# Fitting a minibinder to a DUF86 protein

How does a small helical protein grip a surface where valines and prolines sit among histidines, charged side chains and exposed backbone? It has to cover the nonpolar patches without stranding polar groups away from both water and a hydrogen-bond partner. That is the problem posed by this site on a DUF86 domain-containing protein from Anaeromyxobacter sp. Every structure here, and every gain, loss or tie, is computed rather than measured.

Target sequence: MVSPMSARDDRVRLKHMLDASRVVEAFAAGRTREDLDRDLQLTFALARAVEIVAEAAKDVSEERRMHHPGVPWRAIAATHHRLVHDPLALDLDRLWHIVSVDVPVLIPHLRDALGETP

Starting binder: MTLREMLKKIRKALNPELTAREIVSKVLKIIDDYIEENPEDKKILDDYKDGLRNYVDQAAKNYPEPRAKKYVREYIAMFVDKKEEQLEKQ

This is the structural model for those sequences.
């Protein structure tokens, strides 16, 4: 079993999640679910960015996750490996759900968690 | 109201006959009632309430009502399941 992660490690993971989430937001701007059917470059870019979010989410400590129950931690982590290891098995409906629902929900929570208070 | 009692009320609010927004409205009220008696939990539960409001908005924007309701119920169930799991480890 890997050692429990410290609070400093959580901030690194949260920052990685936020950075990748902003990439998702930028690529998805003005797009629709149907664009994934006809723009493979877009689809792979979104899938890779989502994979980064999911990988970082898996490494966030349980203690940190407990402070941000508005984040759908399990949903994000559970789909990462199915999205990106087999392009022929890529579930575009699930990818779009993460892009259009989970990531927009996630971003304000990550900003709050990483924000510095005066 | 205890945390366990709050979670039971939230599960009852997951009535399949309600719309996604009706479910969320009931859950937010239940959480507000709990916070009134348990102010030490306010910061964490406000985080959840913000997520819940945003989640129903995104689900309703992206899906017709039957599917939006399904996703909202799943999102809420994940929260309840996690809190029950935490209680069992104490």
């Amino acid at each position: 079993m890997v050692s429990p992660m410290s609070a400093r490690d959580d901030r690194v993971r949260l920052k990685h999640m936020l950075d990748a989430s902003r990439v998702v937001e930028a690529f998805a701007a003005g797009r629709t679910r149907e664009d994934l059917d006809r723009d493979l470059q877009l689809t792979f870019a979104l899938a890779r960015a989502v994979e980064i979010v999911a990988e970082a989410a898996k490494d966030v400590s349980e203690e940190r996750r407990m402070h941000h129950p508005g984040v759908p931690w399990r949903a994000i982590a559970a789909t990462h490996h199915r999205l990106v290891h087999d392009p022929l098995a890529l579930d575009l409906d699930r990818l779009w759900h993460i892009v259009s629902v989970d990531v927009p929900v996630l971003i304000p929570h990550l900003r709050d968690a990483l924000g510095e208070t005066p | 109201m205890t945390l366990r009692e709050m979670l039971k009320k939230i599960r009852k609010a997951l009535n399949p006959e309600l719309t996604a927004r009706e479910i969320v409205s009931k859950v937010l009220k239940i959480i507000d009632d709990y916070i009134e008696e348990n102010p030490e939990d306010k910061k964490i539960l406000d985080d959840y309430k913000d997520g819940l409001r945003n989640y129903v908005d995104q689900a309703a924007k992206n899906y017709p009502e039957p599917r939006a309701k399904k996703y909202v119920r799943e999102y809420i169930a994940m929260f309840v399941d996690k809190k029950e799991e935490q209680l069992e480890k104490q």

The 90-residue binder meets the target through helices 3 and 4 and the loop between them. Each design is compared with the parent sequence, meaning the best so far, and its swaps carry forward only where stated.

## Helices 3 and 4 against the target

Combining p.Asp47Thr, p.Tyr55Ile and p.Tyr71Ser makes predicted affinity much lower. In the parent sequence, Asp47 on helix 3 hydrogen-bonds to target His68, His109 and the Gly70 backbone. Further along, binder Tyr55 covers target Val101 and Val105 and hydrogen-bonds to His97, against which binder Tyr71 rests from helix 4. The new design cannot be placed reliably, but its smaller side chains plausibly weaken both patches.

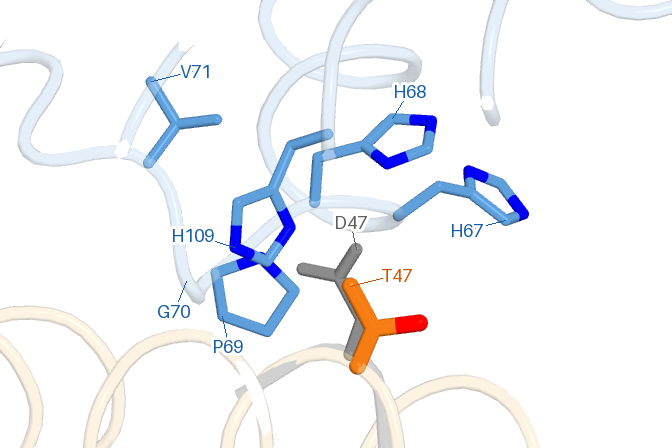
The p.Asp47Thr swap is laid onto the parent pose, with the old side chain gray, the new one orange, and target His68, Gly70 and His109 blue. The close-ups each come from a single predicted structure, whose polar contacts are dashed; only those that persist from model to model count as bonds in the text.

With p.Met78Tyr on helix 4, predicted affinity is essentially unchanged. The ring lies against target Arg74 as methionine does, so extra aromatic bulk seems to add little.

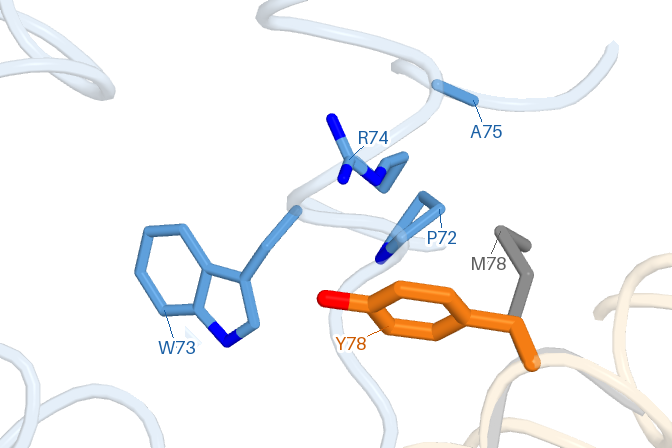
The p.Met78Tyr swap appears beside target Pro72, Trp73, Arg74 and Ala75.

At the same position, p.Met78Glu gives higher predicted affinity and enters the parent sequence. Glutamate also rests against target Arg74, so the contacts alone do not explain the gain. Its negative charge may suit the positive arginine, although no salt bridge is modelled.

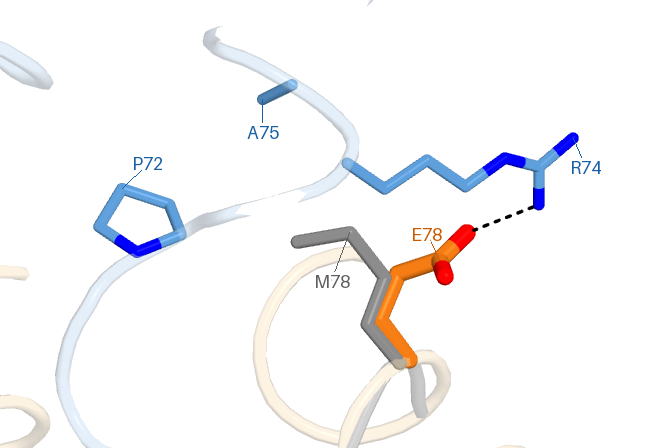
Target Pro72, Arg74 and Ala75 are drawn around p.Met78Glu.

Predicted affinity is far lower for p.Asn54Gln, p.Tyr55Leu and p.Lys82Glu together. On helix 3, Gln54 lacks asparagine's hydrogen bond to the target Pro104 backbone, while Leu55 still covers the valines but cannot hydrogen-bond to target His97. Reversing the charge at 82, on helix 4, removes a salt bridge to target Glu62. New bridges elsewhere apparently fail to compensate.

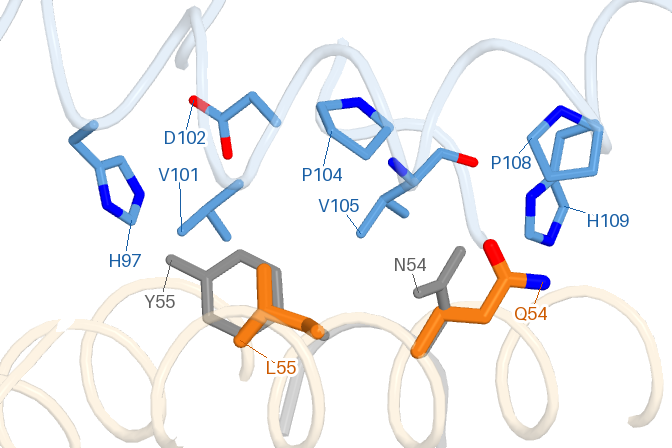
The p.Tyr55Leu and p.Asn54Gln swaps appear with target His97, Val101, Pro104 and Val105.

A design carrying p.Ile44Ser, p.Gln58Gly and p.Gln86Ile has much lower predicted affinity. In the parent sequence, helix 3 sets Ile44 against target His67 and Pro69, and Gln58 against target Val101 and Pro104, while Gln86 on helix 4 touches target Met66. No dependable complex emerges; lost packing and glycine's tendency to loosen helices are possible causes.

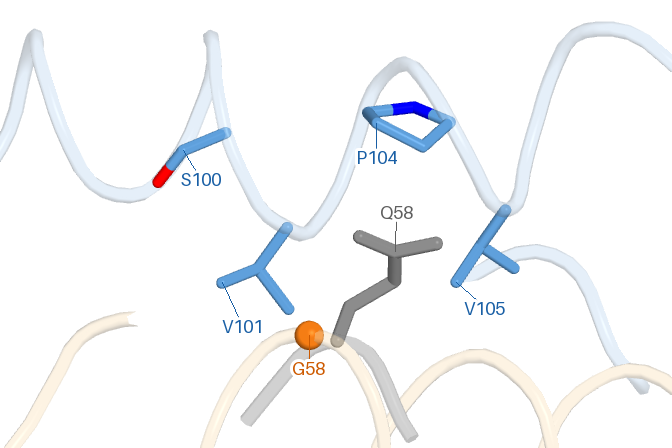
The p.Gln58Gly swap is shown near target Val101 and Pro104.

## The connecting loop and its flanking helices

Together, p.Asp47Asn, p.Tyr48Ser and p.Tyr63Asn lower predicted affinity. On helix 3, Asn47 loses aspartate's hydrogen bonds and Ser48 loses tyrosine's contact with target Pro69. In the loop, residue 63 leaves target His97 to bond with Trp96 and Ser100. The whole binder shifts, making blame hard to assign.

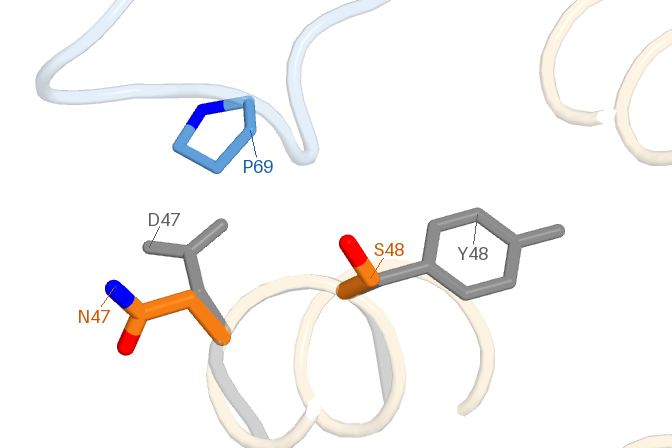
The p.Asp47Asn and p.Tyr48Ser swaps appear by target Pro69, with the old binder laid onto the new pose.

For p.Tyr63His alone, predicted affinity is lower. Either ring packs against target His97 and hydrogen-bonds to it, so the contacts leave this drop unexplained.

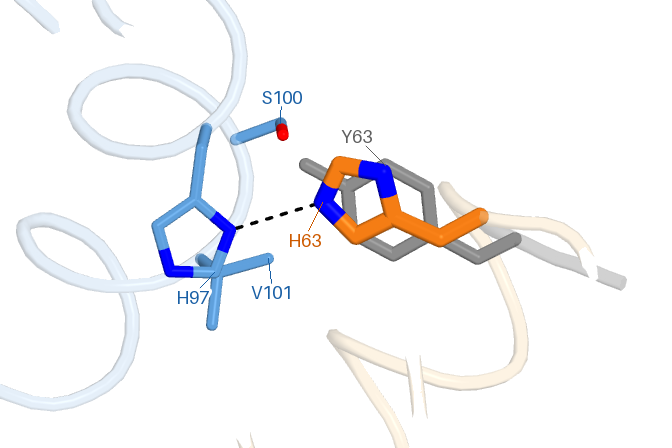
Target His97, Ser100 and Val101 accompany p.Tyr63His.

The swap p.Gln86Arg leaves predicted affinity about level. Arginine, like glutamine, leans on target Met66, and its charge finds no partner in this model.

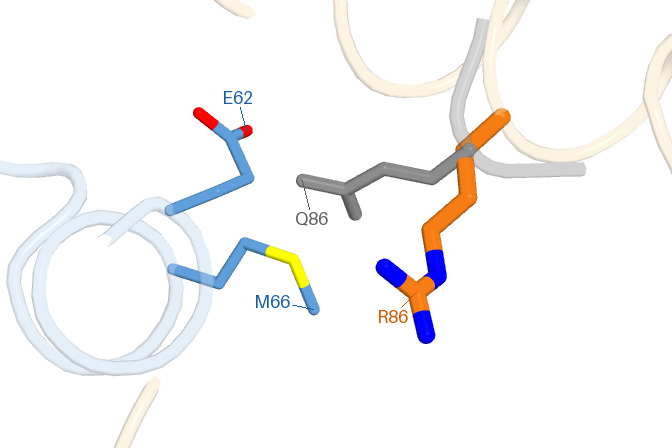
The p.Gln86Arg swap appears with target Glu62 and Met66.

With p.Tyr48Glu, p.Glu78Asp and p.Gln86Met, predicted affinity is far lower. These swaps remove the ring covering target Pro69, shorten the acid beside Arg74 and change the partner of Met66. Trading a ring for a charge beside nonpolar proline could be costly, but the binder's placement is too uncertain to tell.

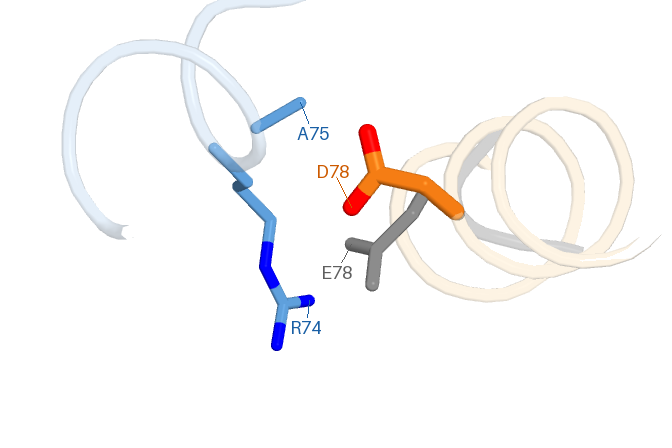
The p.Glu78Asp swap is drawn beside target Arg74 and Ala75.

The combination of p.Gly51Asp, p.Tyr55Ser and p.Glu78Trp yields much lower predicted affinity. Gly51 on helix 3 grazes target Gly70, Val105 and His109, perhaps leaving little room for aspartate. The design also gives up the ring over the target valines and the acid beside Arg74. Without a trustworthy complex, these remain candidate explanations.

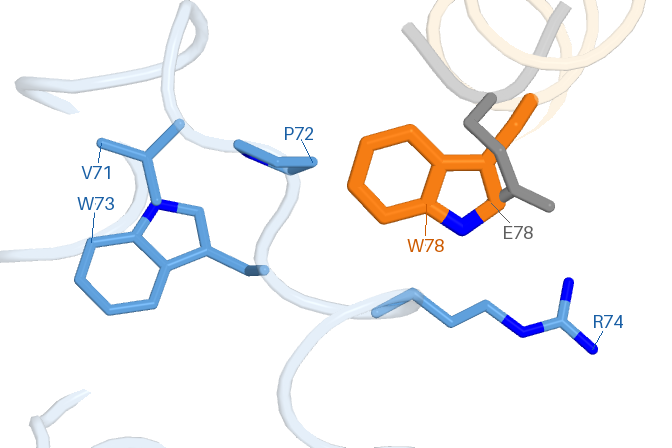
The p.Glu78Trp swap is laid onto the parent pose near target Pro72, Trp73 and Arg74.

Back in the loop, p.Tyr63Glu lowers predicted affinity. Glutamate keeps a hydrogen bond to target His97 but loses tyrosine's packing, suggesting that the bond alone cannot replace the ring. Binder Ile44 also loses touch with target His67.

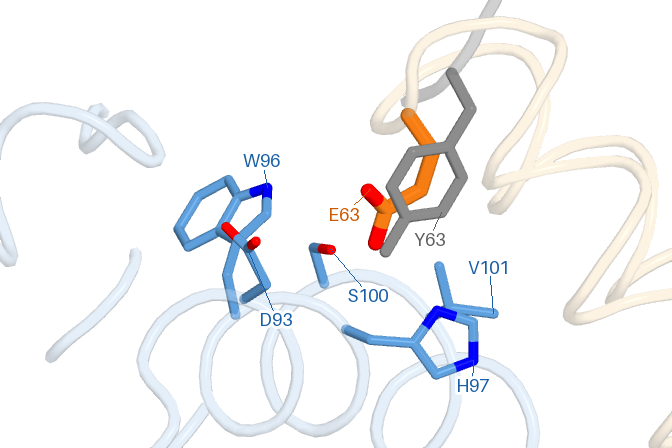
Target Asp93, Trp96, His97 and Ser100 are shown with p.Tyr63Glu.

## Around the target's prolines

Predicted affinity holds roughly steady with p.Gln58His. Histidine takes over glutamine's packing against target Val101 and Pro104. Nearby, binder Asn54 lets go of the target Pro104 backbone and Val105, with no evident net cost.

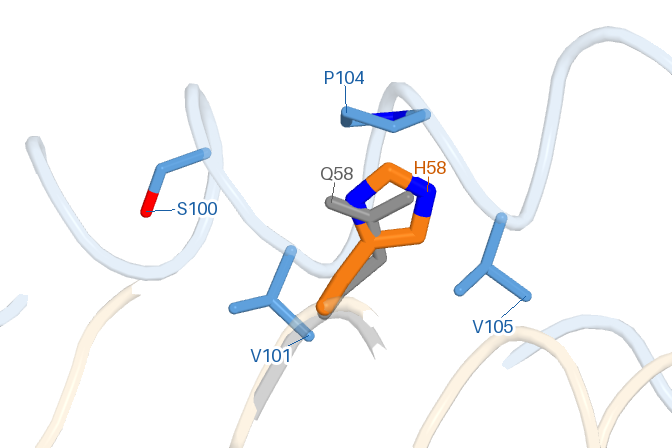
The p.Gln58His swap sits by target Val101, Pro104 and Val105.

A design carrying p.Asp47Ser, p.Gln58Leu and p.Lys82Thr has higher predicted affinity and becomes the parent sequence. Ser47 keeps only the hydrogen bond to target His109, but removes a negative charge near target Asp112. Leu58 offers target Val101 and Pro104 a fully nonpolar partner. Thr82 trades the salt bridge with target Glu62 for a hydrogen bond to Arg74, while binder Glu78 gains packing against target Pro72 and a bond to the Trp73 backbone. Less repulsion and better packing may both help, though no single swap can be credited.

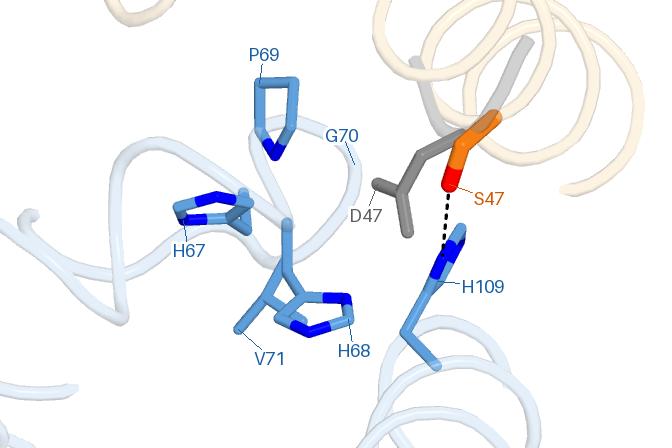
The p.Asp47Ser swap appears among target His68, Pro69, Gly70 and His109.

Against this parent sequence, p.Ser47Ile, p.Asn54Tyr and p.Glu78Asp give far lower predicted affinity. Ile47 cannot keep the hydrogen bond to target His109. Binder Glu78 bonds to the backbone of target Trp73, Arg74 and Ala75, whereas the shorter aspartate misses Trp73. Tyr54 adds packing against target Pro104, apparently too little to offset these polar losses.

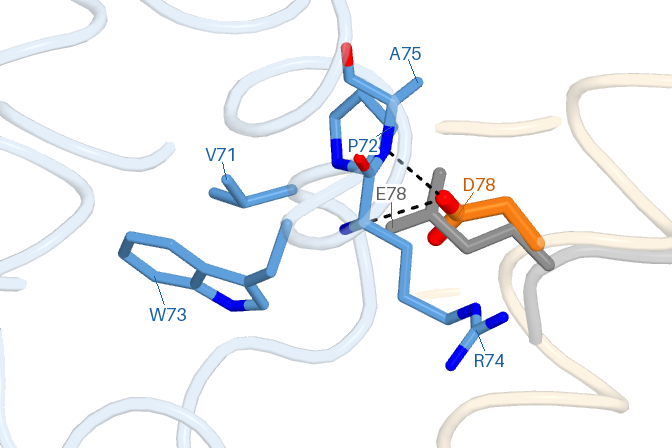
Target Pro72, Trp73, Arg74 and Ala75 are drawn with p.Glu78Asp.

## Behind the interface

On helix 2, p.Val24Ala makes no appreciable difference to predicted affinity. Neither side chain keeps contact with the target, which fits that result.

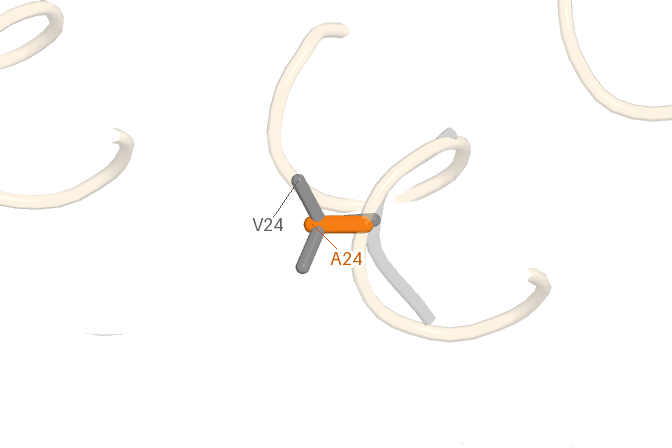
The p.Val24Ala swap is shown with no target residue near enough to draw.

## The valine patch and the end of helix 4

Predicted affinity is much lower with p.Tyr55Phe, p.Leu58Lys and p.Gln86His. All three positions keep their packing partners, but Phe55 lacks the hydroxyl that bonds to target His97, and Lys58 brings a charge beside target Val101 and Pro104. Either change could contribute.

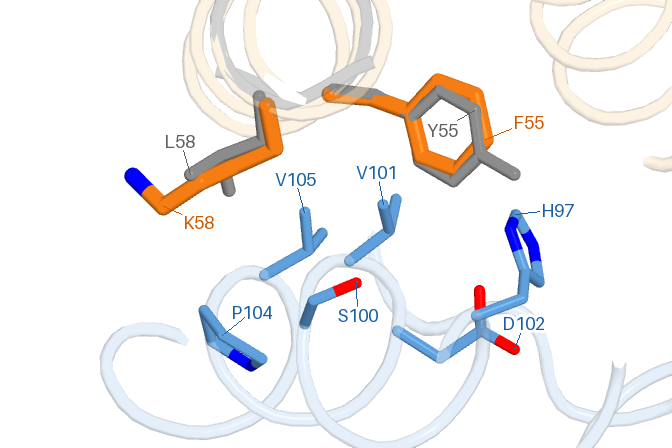
The p.Tyr55Phe and p.Leu58Lys swaps appear with target His97, Val101, Pro104 and Val105.

Combining p.Asn54Lys, p.Tyr63His and p.Gln86Arg leaves predicted affinity about the same. Lys54 adds a hydrogen bond to the target Pro104 backbone, His63 retains the contacts with target His97, and Arg86 gains a salt bridge to target Glu62. These additions, with a bridge from binder Arg67 to target Asp93, may offset the cost seen earlier for His63 alone.

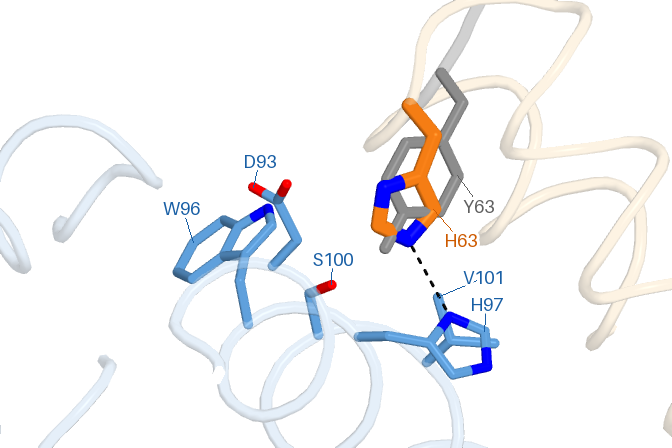
The p.Tyr63His swap is drawn near target Asp93, His97 and Ser100.

Combining p.Asn54Lys, p.Tyr55Phe and p.Gln86Arg makes predicted affinity far lower. Phe55 packs against target His97 and both valines but loses the hydrogen bond. Since the other two swaps also occur in the preceding, neutral design, suspicion falls on the missing hydroxyl. The evidence is indirect, because Lys54 and Arg86 also lack their polar contacts here.

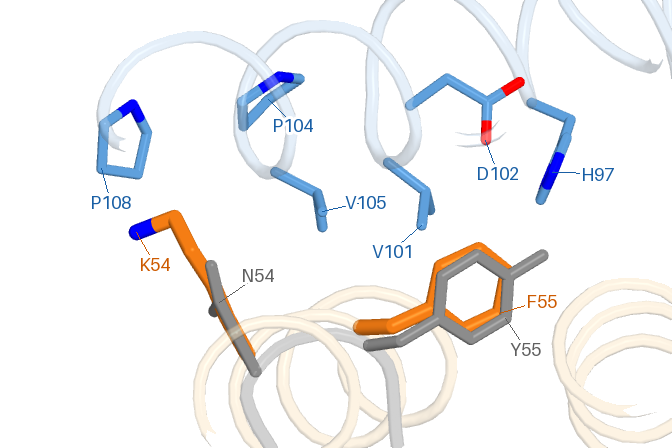
Target His97, Val101, Pro104 and Val105 accompany p.Tyr55Phe and p.Asn54Lys.

Made alone in the current parent sequence, p.Gln86Arg has little effect on predicted affinity. It keeps the contact with target Met66 and adds a salt bridge to Glu62. Such a pair may gain little over leaving both charges in water.

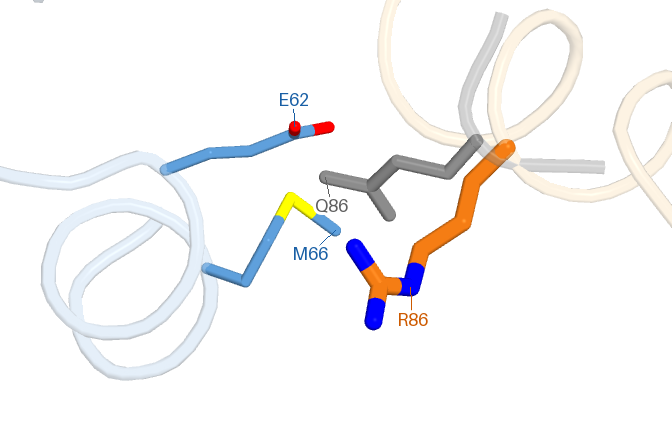
Target Glu62 and Met66 are shown beside p.Gln86Arg.

## The whole interface

The best design carries p.Asp47Ser, p.Gln58Leu, p.Met78Glu and p.Lys82Thr. Its predicted affinity is much higher than the starting binder's, and its interface is modelled with confidence.

Final binder: MTLREMLKKIRKALNPELTAREIVSKVLKIIDDYIEENPEDKKILDSYKDGLRNYVDLAAKNYPEPRAKKYVREYIAEFVDTKEEQLEKQ

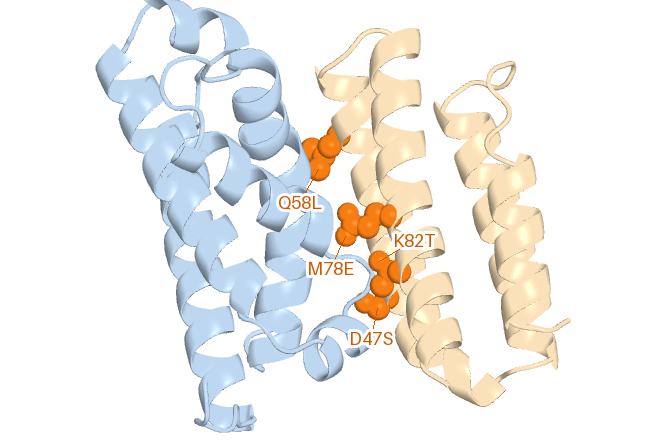
The final complex shows the target in pale blue, the binder in pale orange, and side chains that differ from the start as orange spheres.

The predictions favor side chains that pack and hydrogen-bond at once. Binder Tyr55 covers the target valines while bonding to His97, and every design replacing it fares much worse, though always alongside other swaps. Single swaps favor tyrosine over histidine or glutamate at binder position 63, and glutamate over methionine at 78, beside target Arg74.

Around these positions, the predictions favor a small hydroxyl-bearing residue at binder 47, leucine at 58 and threonine at 82, as a set. Binder Ile44, Tyr48 and Phe79 supply cover for target Pro69, while an extra salt bridge from binder 86 brings no clear benefit. The combined swaps suggest avoiding loss of the Tyr55 hydroxyl, a shorter acid at 78, a residue at 47 that cannot bond to target His109, and small or charged replacements that strip packing from the target's prolines and valines.